# Designing a nanobody against an XdhC family protein

The target, an XdhC family protein from a Thermoanaerobaculia bacterium (possibly a single domain): MTETVDSLLAASAAEGETVALATVVAGPGTGSRLLVWPAGHTFGDLGWPRLNQRVALYAEQMFDRGAGAPLIKRFAVPGAAEAEVRIDFLSGTAR

The starting binder, a 122-residue nanobody: QVQLVESGGGLVQAGGSLRLSCAASGSISSILVMGWYRQAPGKQRELVAVINSGGFSNYADSVEGRSTISSDNAKNTVYLQLSSLKPEDTAVYYCNALIILRGGPPSFGEYWGQGTQVTVSS

Co-folded model of the target and the binder:
């Protein structure tokens, strides 16, 4: 019943589904996670609605380009600060 | 379960090099991503480098050009070569991995090593 970022990621991997996992690795919100699917829906929270939206939009753009490499990108957040976000593009095991 | 074991840390002179290793063992179905973080005294832990199962990698700005991450997928091992070391690189370096566990329903986990100290003297 209880869905988490981790359980949804495991389920996506099992079904061979492509998903992006965003993680704040430095700055405000460190440790927070967001899943982004190619269709644009998300699950999780990086700490601010605008950060979630910007990260999701960026991940969607990279899906369109066929991105496979991990990305590291900094995003402005309230308080004249930046969050450094790692984005991993993950595919389930192929057939 | 899963264990990450780092090695290769130590004391080195400024301008020197070190190679860090991290081996993953346990009930592993697949490793999605491995990477390295570091934490200097009084500072937040920061990302250093990351590599995925396809061999694609990326680096934090602070170490780009002075570090190389690589993997030996057959050994579930990741390496971080640090060169042109500076006193500012002094930190505990932690291995990190995103792993799908072997077993019944698919299970995902994030794992950390215990850390290896790197000390760069002037």
């Amino acid at each position: 019943m209880t869905e988490t970022v981790d359980s949804l990621l495991a389920a996506s991997a099992a079904e061979g589904e492509t998903v992006a996992l965003a993680t704040v690795v430095a700055g405000p919100g460190t440790g927070s996670r967001l899943l982004v699917w190619p269709a644009g829906h998300t699950f999780g929270d990086l700490g601010w609605p605008r950060l979630n939206q910007r990260v999701a939009l960026y991940a969607e753009q990279m899906f369109d380009r066929g991105a496979g490499a991990p990305l590291i990108k900094r995003f402005a957040v309230p308080g004249a600060a930046e969050a450094e976000v790692r984005i991993d593009f993950l595919s389930g095991t192929a057939r | 379960q899963v264990q990450l074991v780092e090695s290769g840390g130590g004391l080195v002179q400024a301008g020197g090099s070190l190679r860090l290793s991290c081996a993953a063992s346990g009930s592993i179905s697949s490793i999605l991503v491995m990477g390295w973080y570091r934490q200097a005294p009084g500072k937040q832990r920061e990302l250093v480098a990351v590599i995925n199962s396809g061999g694609f990698s990326n680096y934090a700005d602070s170490v780009e050009g002075r570090s190389t991450i690589s993997s030996d997928n057959a050994k579930n091992t990741v390496y971080l070569q640090l060169s042109s070391l500076k006193p500012e690189d002094t930190a505990v370096y932690y291995c990190n991995a995103l792993i799908i566990l072997r077993g019944g329903p698919p299970s995902f986990g994030e794992y950390w090593g215990q850390g290896t100290q790197v000390t760069v003297s002037s």

The target site comprised a helix (Asp6 to Ala13), a loop (Gly68 to Pro70), and strands bearing hydrophobic residues (Leu21, Val25, Ile72, Leu90) alongside charged ones (Arg33, Arg86, Asp88). Numbering is sequential along each chain and follows no antibody scheme.

All structures and binding outcomes described here were computed, not measured. Each trial edited the binder's parent sequence, the best design so far, and was compared with it.

## Trial 1: L32Y+F108W

Leu32 in CDR1 packed against the target's Leu90, and Phe108 in CDR3 against its Asp6, Leu9 and Ala10. With both enlarged, recognition of the target was predicted to deteriorate sharply. No reliable pose emerged, perhaps because the larger rings did not fit.

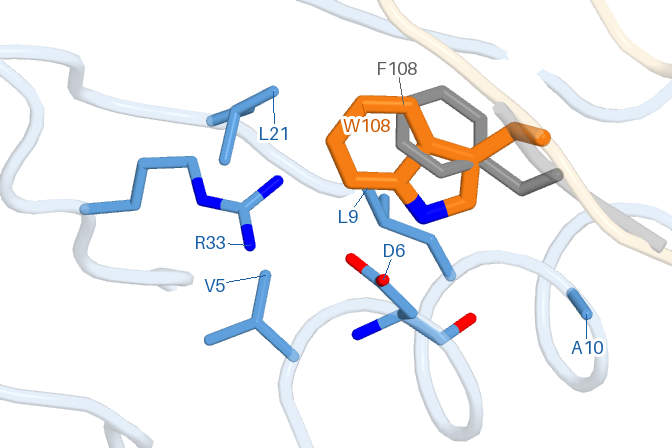
F108W near the target's Asp6, Leu9 and Ala10, with the old side chain gray, the new one orange and target residues blue. In every panel, a dashed line is a polar contact in that particular model; a bond that most other predictions lack is treated as absent in the text.

## Trial 2: F56R+N58Q+N96I+L98W

In CDR2, Phe56 rested on the target's Ala69 and Asn58 hydrogen-bonded to its Pro70 backbone. In CDR3, Asn96 grazed Arg86, and Leu98 grazed Leu21, Arg33, Arg86 and Asp88. It seemed that these edits left predicted affinity far lower. Without a dependable pose, no single cause could be identified.

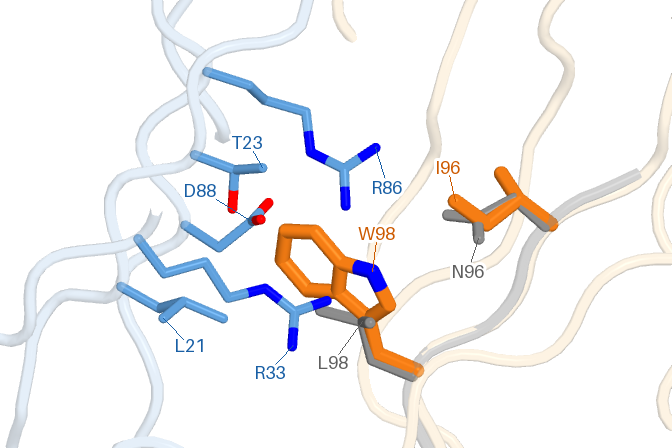
L98W and N96I, laid onto the earlier pose, near the target's Arg33, Arg86 and Asp88.

## Trial 3: F108H+E110D

Phe108 lay on the target helix, and Glu110 formed a salt bridge with the target's Arg33. For this binder, the pair severely hindered modelled binding. The pose was uncertain; histidine's polarity or aspartate's shorter reach may have been responsible.

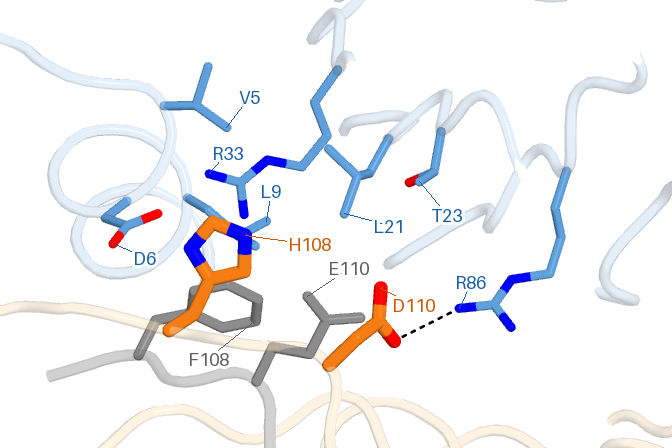
F108H and E110D near the target's Asp6, Leu9 and Arg33.

## Trial 4: L98I+I100L

Leu98 only brushed the target strands, while Ile100 packed against the helix at Ala13. The prediction for this exchange of isomers: a much worse binder. No trustworthy pose was found, suggesting that shape mattered even at constant size.

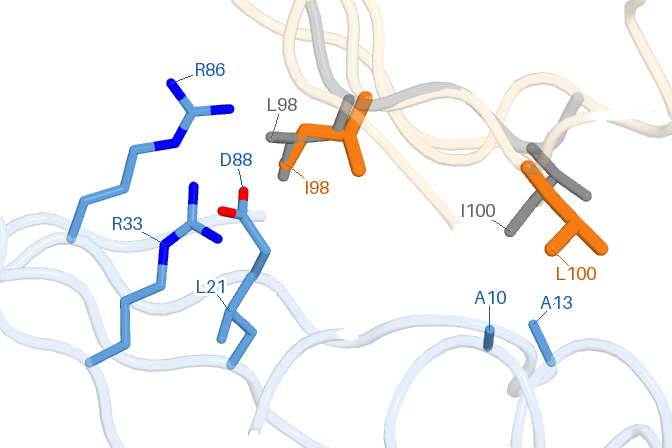
L98I and I100L near the target's Ala13, Leu21 and Asp88.

## Trial 5: F56V+F108L

Phe56 covered the target's Ala69, and Phe108 its helix. With both made aliphatic, recognition was expected to deteriorate. Val56 merely grazed Ala67, while Leu108 packed on Asp6, Leu9 and Arg33 and made a backbone hydrogen bond to Asp6. The binder's Asn52 lost its bond to Gly68 and Glu110 its salt bridge, losses that perhaps outweighed new helix contacts elsewhere.

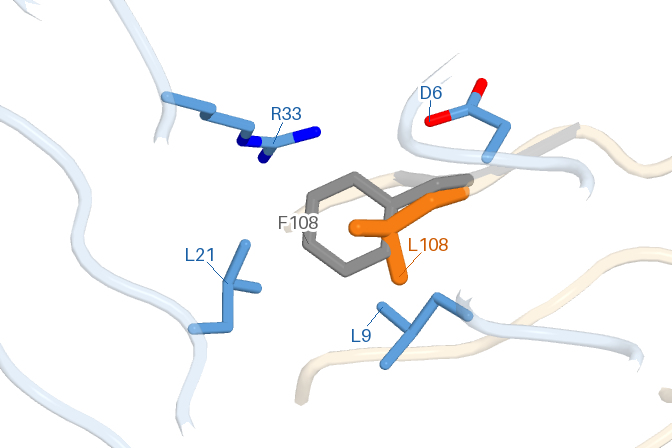
F108L near the target's Asp6, Leu9 and Arg33, with the old binder laid onto the new pose.

## Trial 6: L32I+F108W

Leu32 met the target's Leu90, and Phe108 its Asp6, Leu9 and Ala10. These edits appeared to leave computed affinity lower. Ile32 retained Leu90, but Trp108 packed only on Leu9, so the larger ring probably sat less well. The starting design remained the parent sequence.

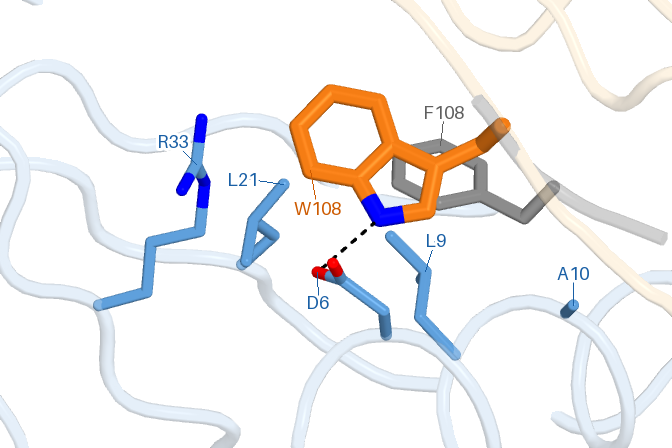
F108W near the target's Asp6, Leu9 and Ala10.

## Trial 7: S30R+V33T

In CDR1, Ser30 had no stable contact and Val33 packed against the target's Asp88. Here the edits helped predicted binding, and both entered the parent sequence. Arg30 hydrogen-bonded to the backbone of Ala13 and Ser91, while Thr33 kept the packing and bonded to Arg86. Arginine's reach and threonine's hydroxyl plausibly engaged polar groups that their predecessors could not.

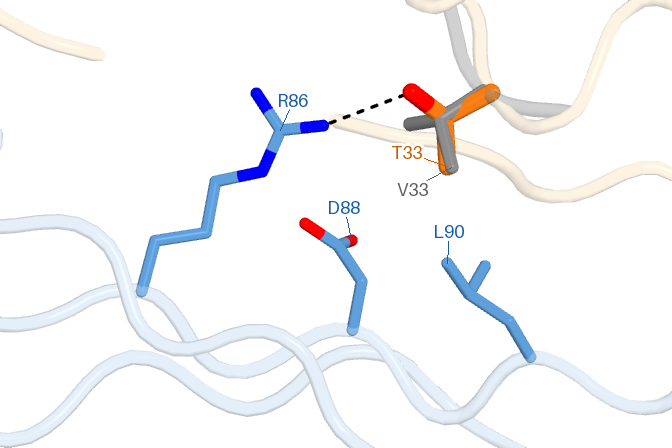
V33T near the target's Arg86, Asp88 and Leu90.

## Trial 8: N58G+P106A

Asn58 bonded to the target's Pro70 backbone, and Pro106 in CDR3 packed on its Ala10 and Ala14. The modelled result: a better binder, with both edits carried forward. Gly58 only skimmed Pro70 and Ile72, and Ala106 scarcely met the helix. These sparser contacts did not explain the gain, although removing proline may have relaxed the loop.

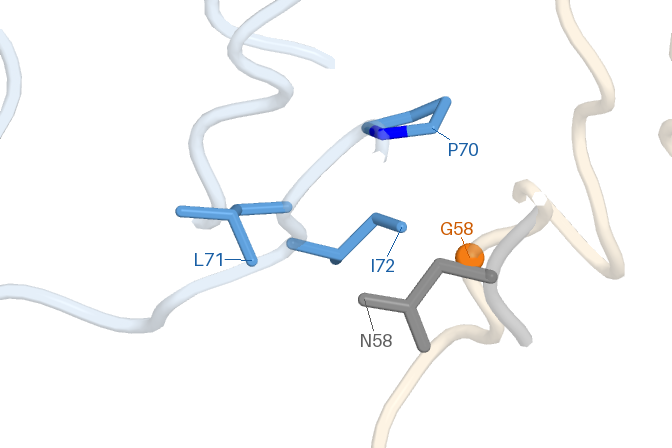
N58G near the target's Pro70 and Ile72.

## Trial 9: G58T+A106P

Gly58 and Ala106 both touched the target only lightly. Once they were replaced, recognition was predicted to deteriorate. Thr58 bonded to the Pro70 backbone and packed on Pro70 and Ile72, while Pro106 added nothing. The cost may have arisen elsewhere: the binder's Leu47 left Arg86, and its Asp61 lost a salt bridge with Arg74.

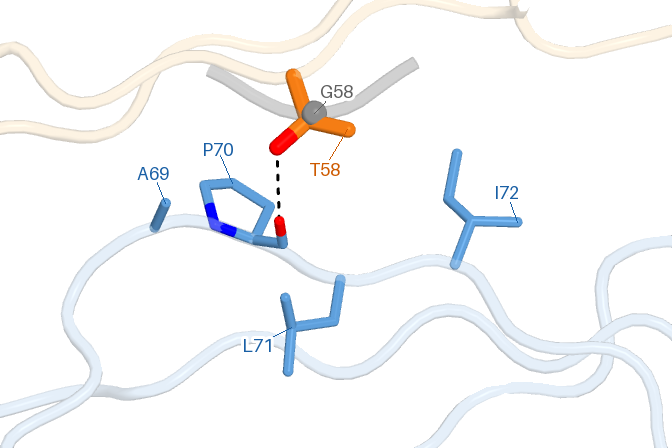
G58T near the target's Pro70 and Ile72.

## Trial 10: F56E+G58N+L101R+G104R

Phe56 rested on the target's Ala69 and Gly58 skimmed Pro70 and Ile72; Leu101 and Gly104 in CDR3 had no lasting contacts. Together the edits seemed to leave predicted affinity higher, and all entered the parent sequence. Glu56 kept Ala69, Asn58 regained its Pro70 bond and packed on Ile72, and neither arginine engaged the target steadily. The binder's Thr33 gained a bond to Asp88, Val50 moved from Arg86 to Ile72, and Ile100 loosened from Ala13. A better-seated CDR2 may have contributed, but no edit was isolated.

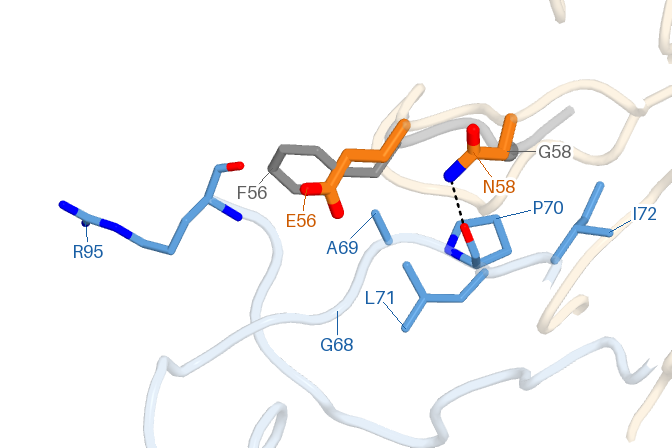
F56E and G58N near the target's Ala69, Pro70 and Ile72.

## Trial 11: N52G+S57P

In CDR2, Asn52 bonded to the target's Gly68 backbone and packed on Pro70, which Ser57 brushed. For this binder, the pair greatly hindered computed binding. Gly52 only grazed Pro70, and Pro57 only Ala69. Removing the amide probably cost an anchor, and proline may have distorted the loop.

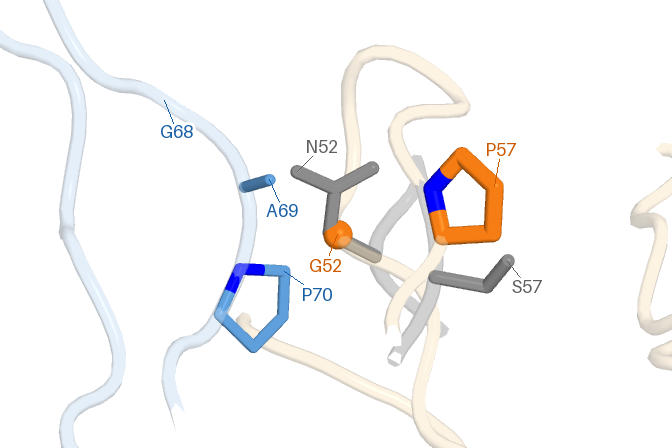
N52G and S57P near the target's Gly68, Ala69 and Pro70.

## Trial 12: R30S+T33V+R104G+A106P

Arg30 bonded to the target's Ser91 backbone and Thr33 to Asp88; Arg104 had no steady partner, and Ala106 grazed Ala10. The prediction for these reversions: a worse binder. Both CDR1 hydrogen bonds disappeared, a likely contributor. The binder's Leu98 also left Asp88, and its Phe108 left Leu21.

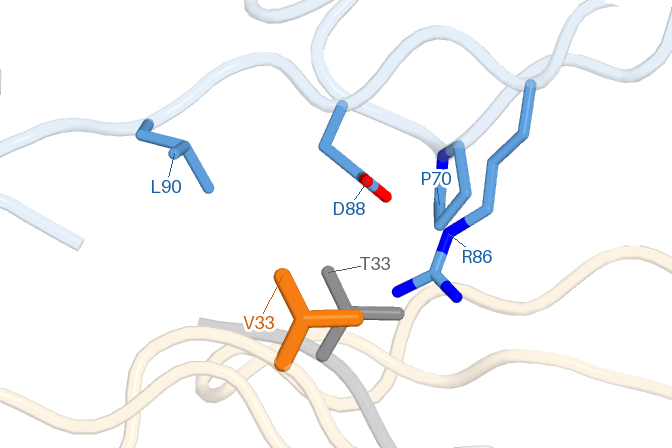
T33V near the target's Arg86, Asp88 and Leu90.

## Trial 13: S29L+M34R+G54E+E56L

Of these positions in CDR1 and CDR2, only Glu56 had a steady contact, with the target's Ala69. With all replaced, recognition was expected to decline. Leu56 kept Ala69, Arg34 grazed Arg86, and the others stayed unengaged. Like charges may have repelled, and Leu98 and Phe108 again lost their hold on Asp88 and Leu21, respectively.

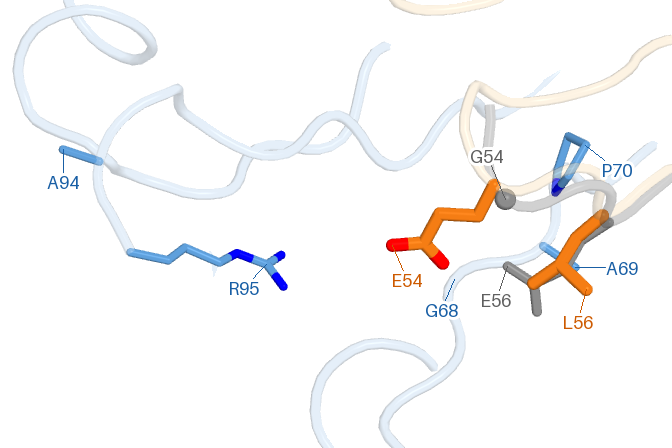
E56L and G54E near the target's Gly68, Ala69 and Pro70.

## Trial 14: E56L+N96D+I100L+G109L

Glu56 packed on the target's Ala69 and Asn96 bonded to Arg86; Ile100 brushed Ala13 and Leu90, and Gly109 brushed Asp6. The combination appeared to leave modelled affinity lower. Leu56 kept Ala69, Asp96 formed a salt bridge with Arg86, and Leu100 and Leu109 packed on Ala10 and Asp6, respectively. However, the binder's Phe108 exchanged Asp6 and Leu21 for Ala13, suggesting that the new side chains had displaced it.

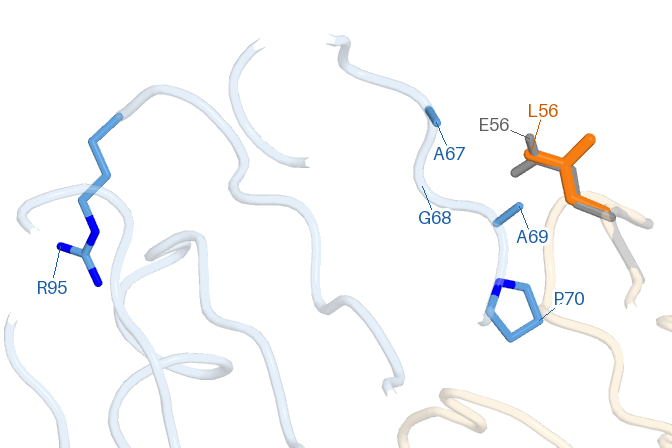
E56L near the target's Gly68, Ala69 and Pro70.

## Trial 15: A106P+F108Y

Ala106 grazed the target's Ala10, and Phe108 packed on Asp6, Leu9, Ala10 and Leu21. In this background, the edits strongly hindered predicted binding. Pro106 touched the helix only lightly, Tyr108 kept just Asp6 and Leu9, and the binder's Thr33 lost its Asp88 bond. The added hydroxyl may have suited this largely nonpolar patch poorly, though proline could also have contributed.

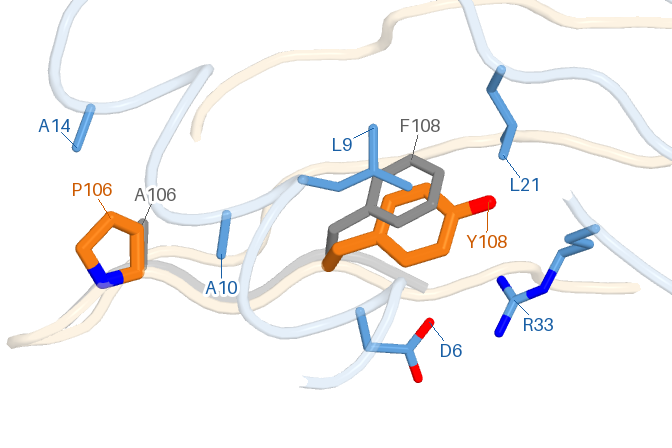
F108Y and A106P near the target's Leu9, Ala10 and Leu21.

## Trial 16: Y59F+F108I

Tyr59 in CDR2 brushed the target's Ile72, while Phe108 spanned the helix and Leu21. The computed outcome: a far worse binder. No reliable pose was obtained; branched isoleucine was perhaps a poor substitute for a flat ring.

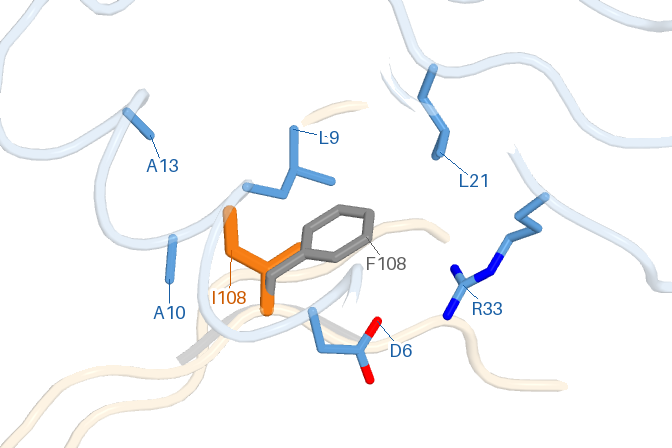
F108I near the target's Leu9, Ala10 and Leu21.

## Trial 17: R30S+L32F

Arg30 bonded to the target's Ser91 backbone, and Leu32 packed on Leu9 and Leu90. With both exchanged, recognition was predicted to deteriorate. Ser30 made no lasting contact and Phe32 retained only Leu90, so either loss could have been responsible.

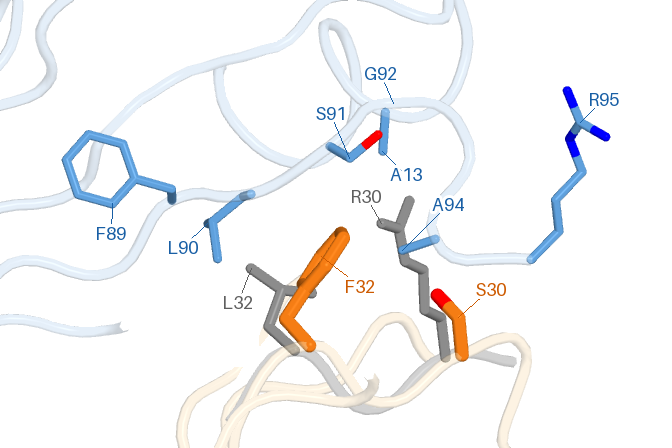
L32F and R30S near the target's Leu90 and Ser91.

## The final design and the target's preferences

The best design was that of trial 10: QVQLVESGGGLVQAGGSLRLSCAASGSISRILTMGWYRQAPGKQRELVAVINSGGESNYADSVEGRSTISSDNAKNTVYLQLSSLKPEDTAVYYCNALIIRRGRPASFGEYWGQGTQVTVSS

It carried S30R+V33T+F56E+L101R+G104R+P106A and was predicted, with a confident interface, to bind far better than the start.

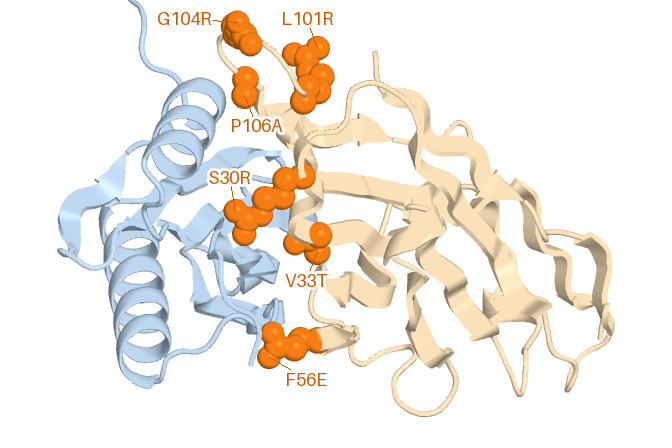
The final complex, with the target pale blue, the binder pale orange and side chains differing from the start as orange spheres.

Since edits always came in groups, preferences at single positions remained inferences. The predictions favored phenylalanine at binder position 108, against the target's Asp6, Leu9, Ala10 and Leu21, and leucine at 32, between Leu9 and Leu90. On the target strands, the binder's Tyr37, Leu47 and Val50 supplied packing around Val25 and Ile72, and Leu98 rested on Asp88.

They also favored hydrogen-bonding side chains at the polar groups: the binder's Arg30 for the Ser91 backbone, Thr33 for Asp88, Tyr37 and Asn96 for Arg86, and Asn52 for the Gly68 backbone. Asn58 bonded to the Pro70 backbone, although glycine there also featured in an improvement, and Glu56 covered Ala69 without needing a ring.

The predictions disfavored every variant that replaced Phe108 or Leu32, restored Pro106, or removed Arg30 or Asn52. New contacts were no guarantee of improvement when established ones were lost.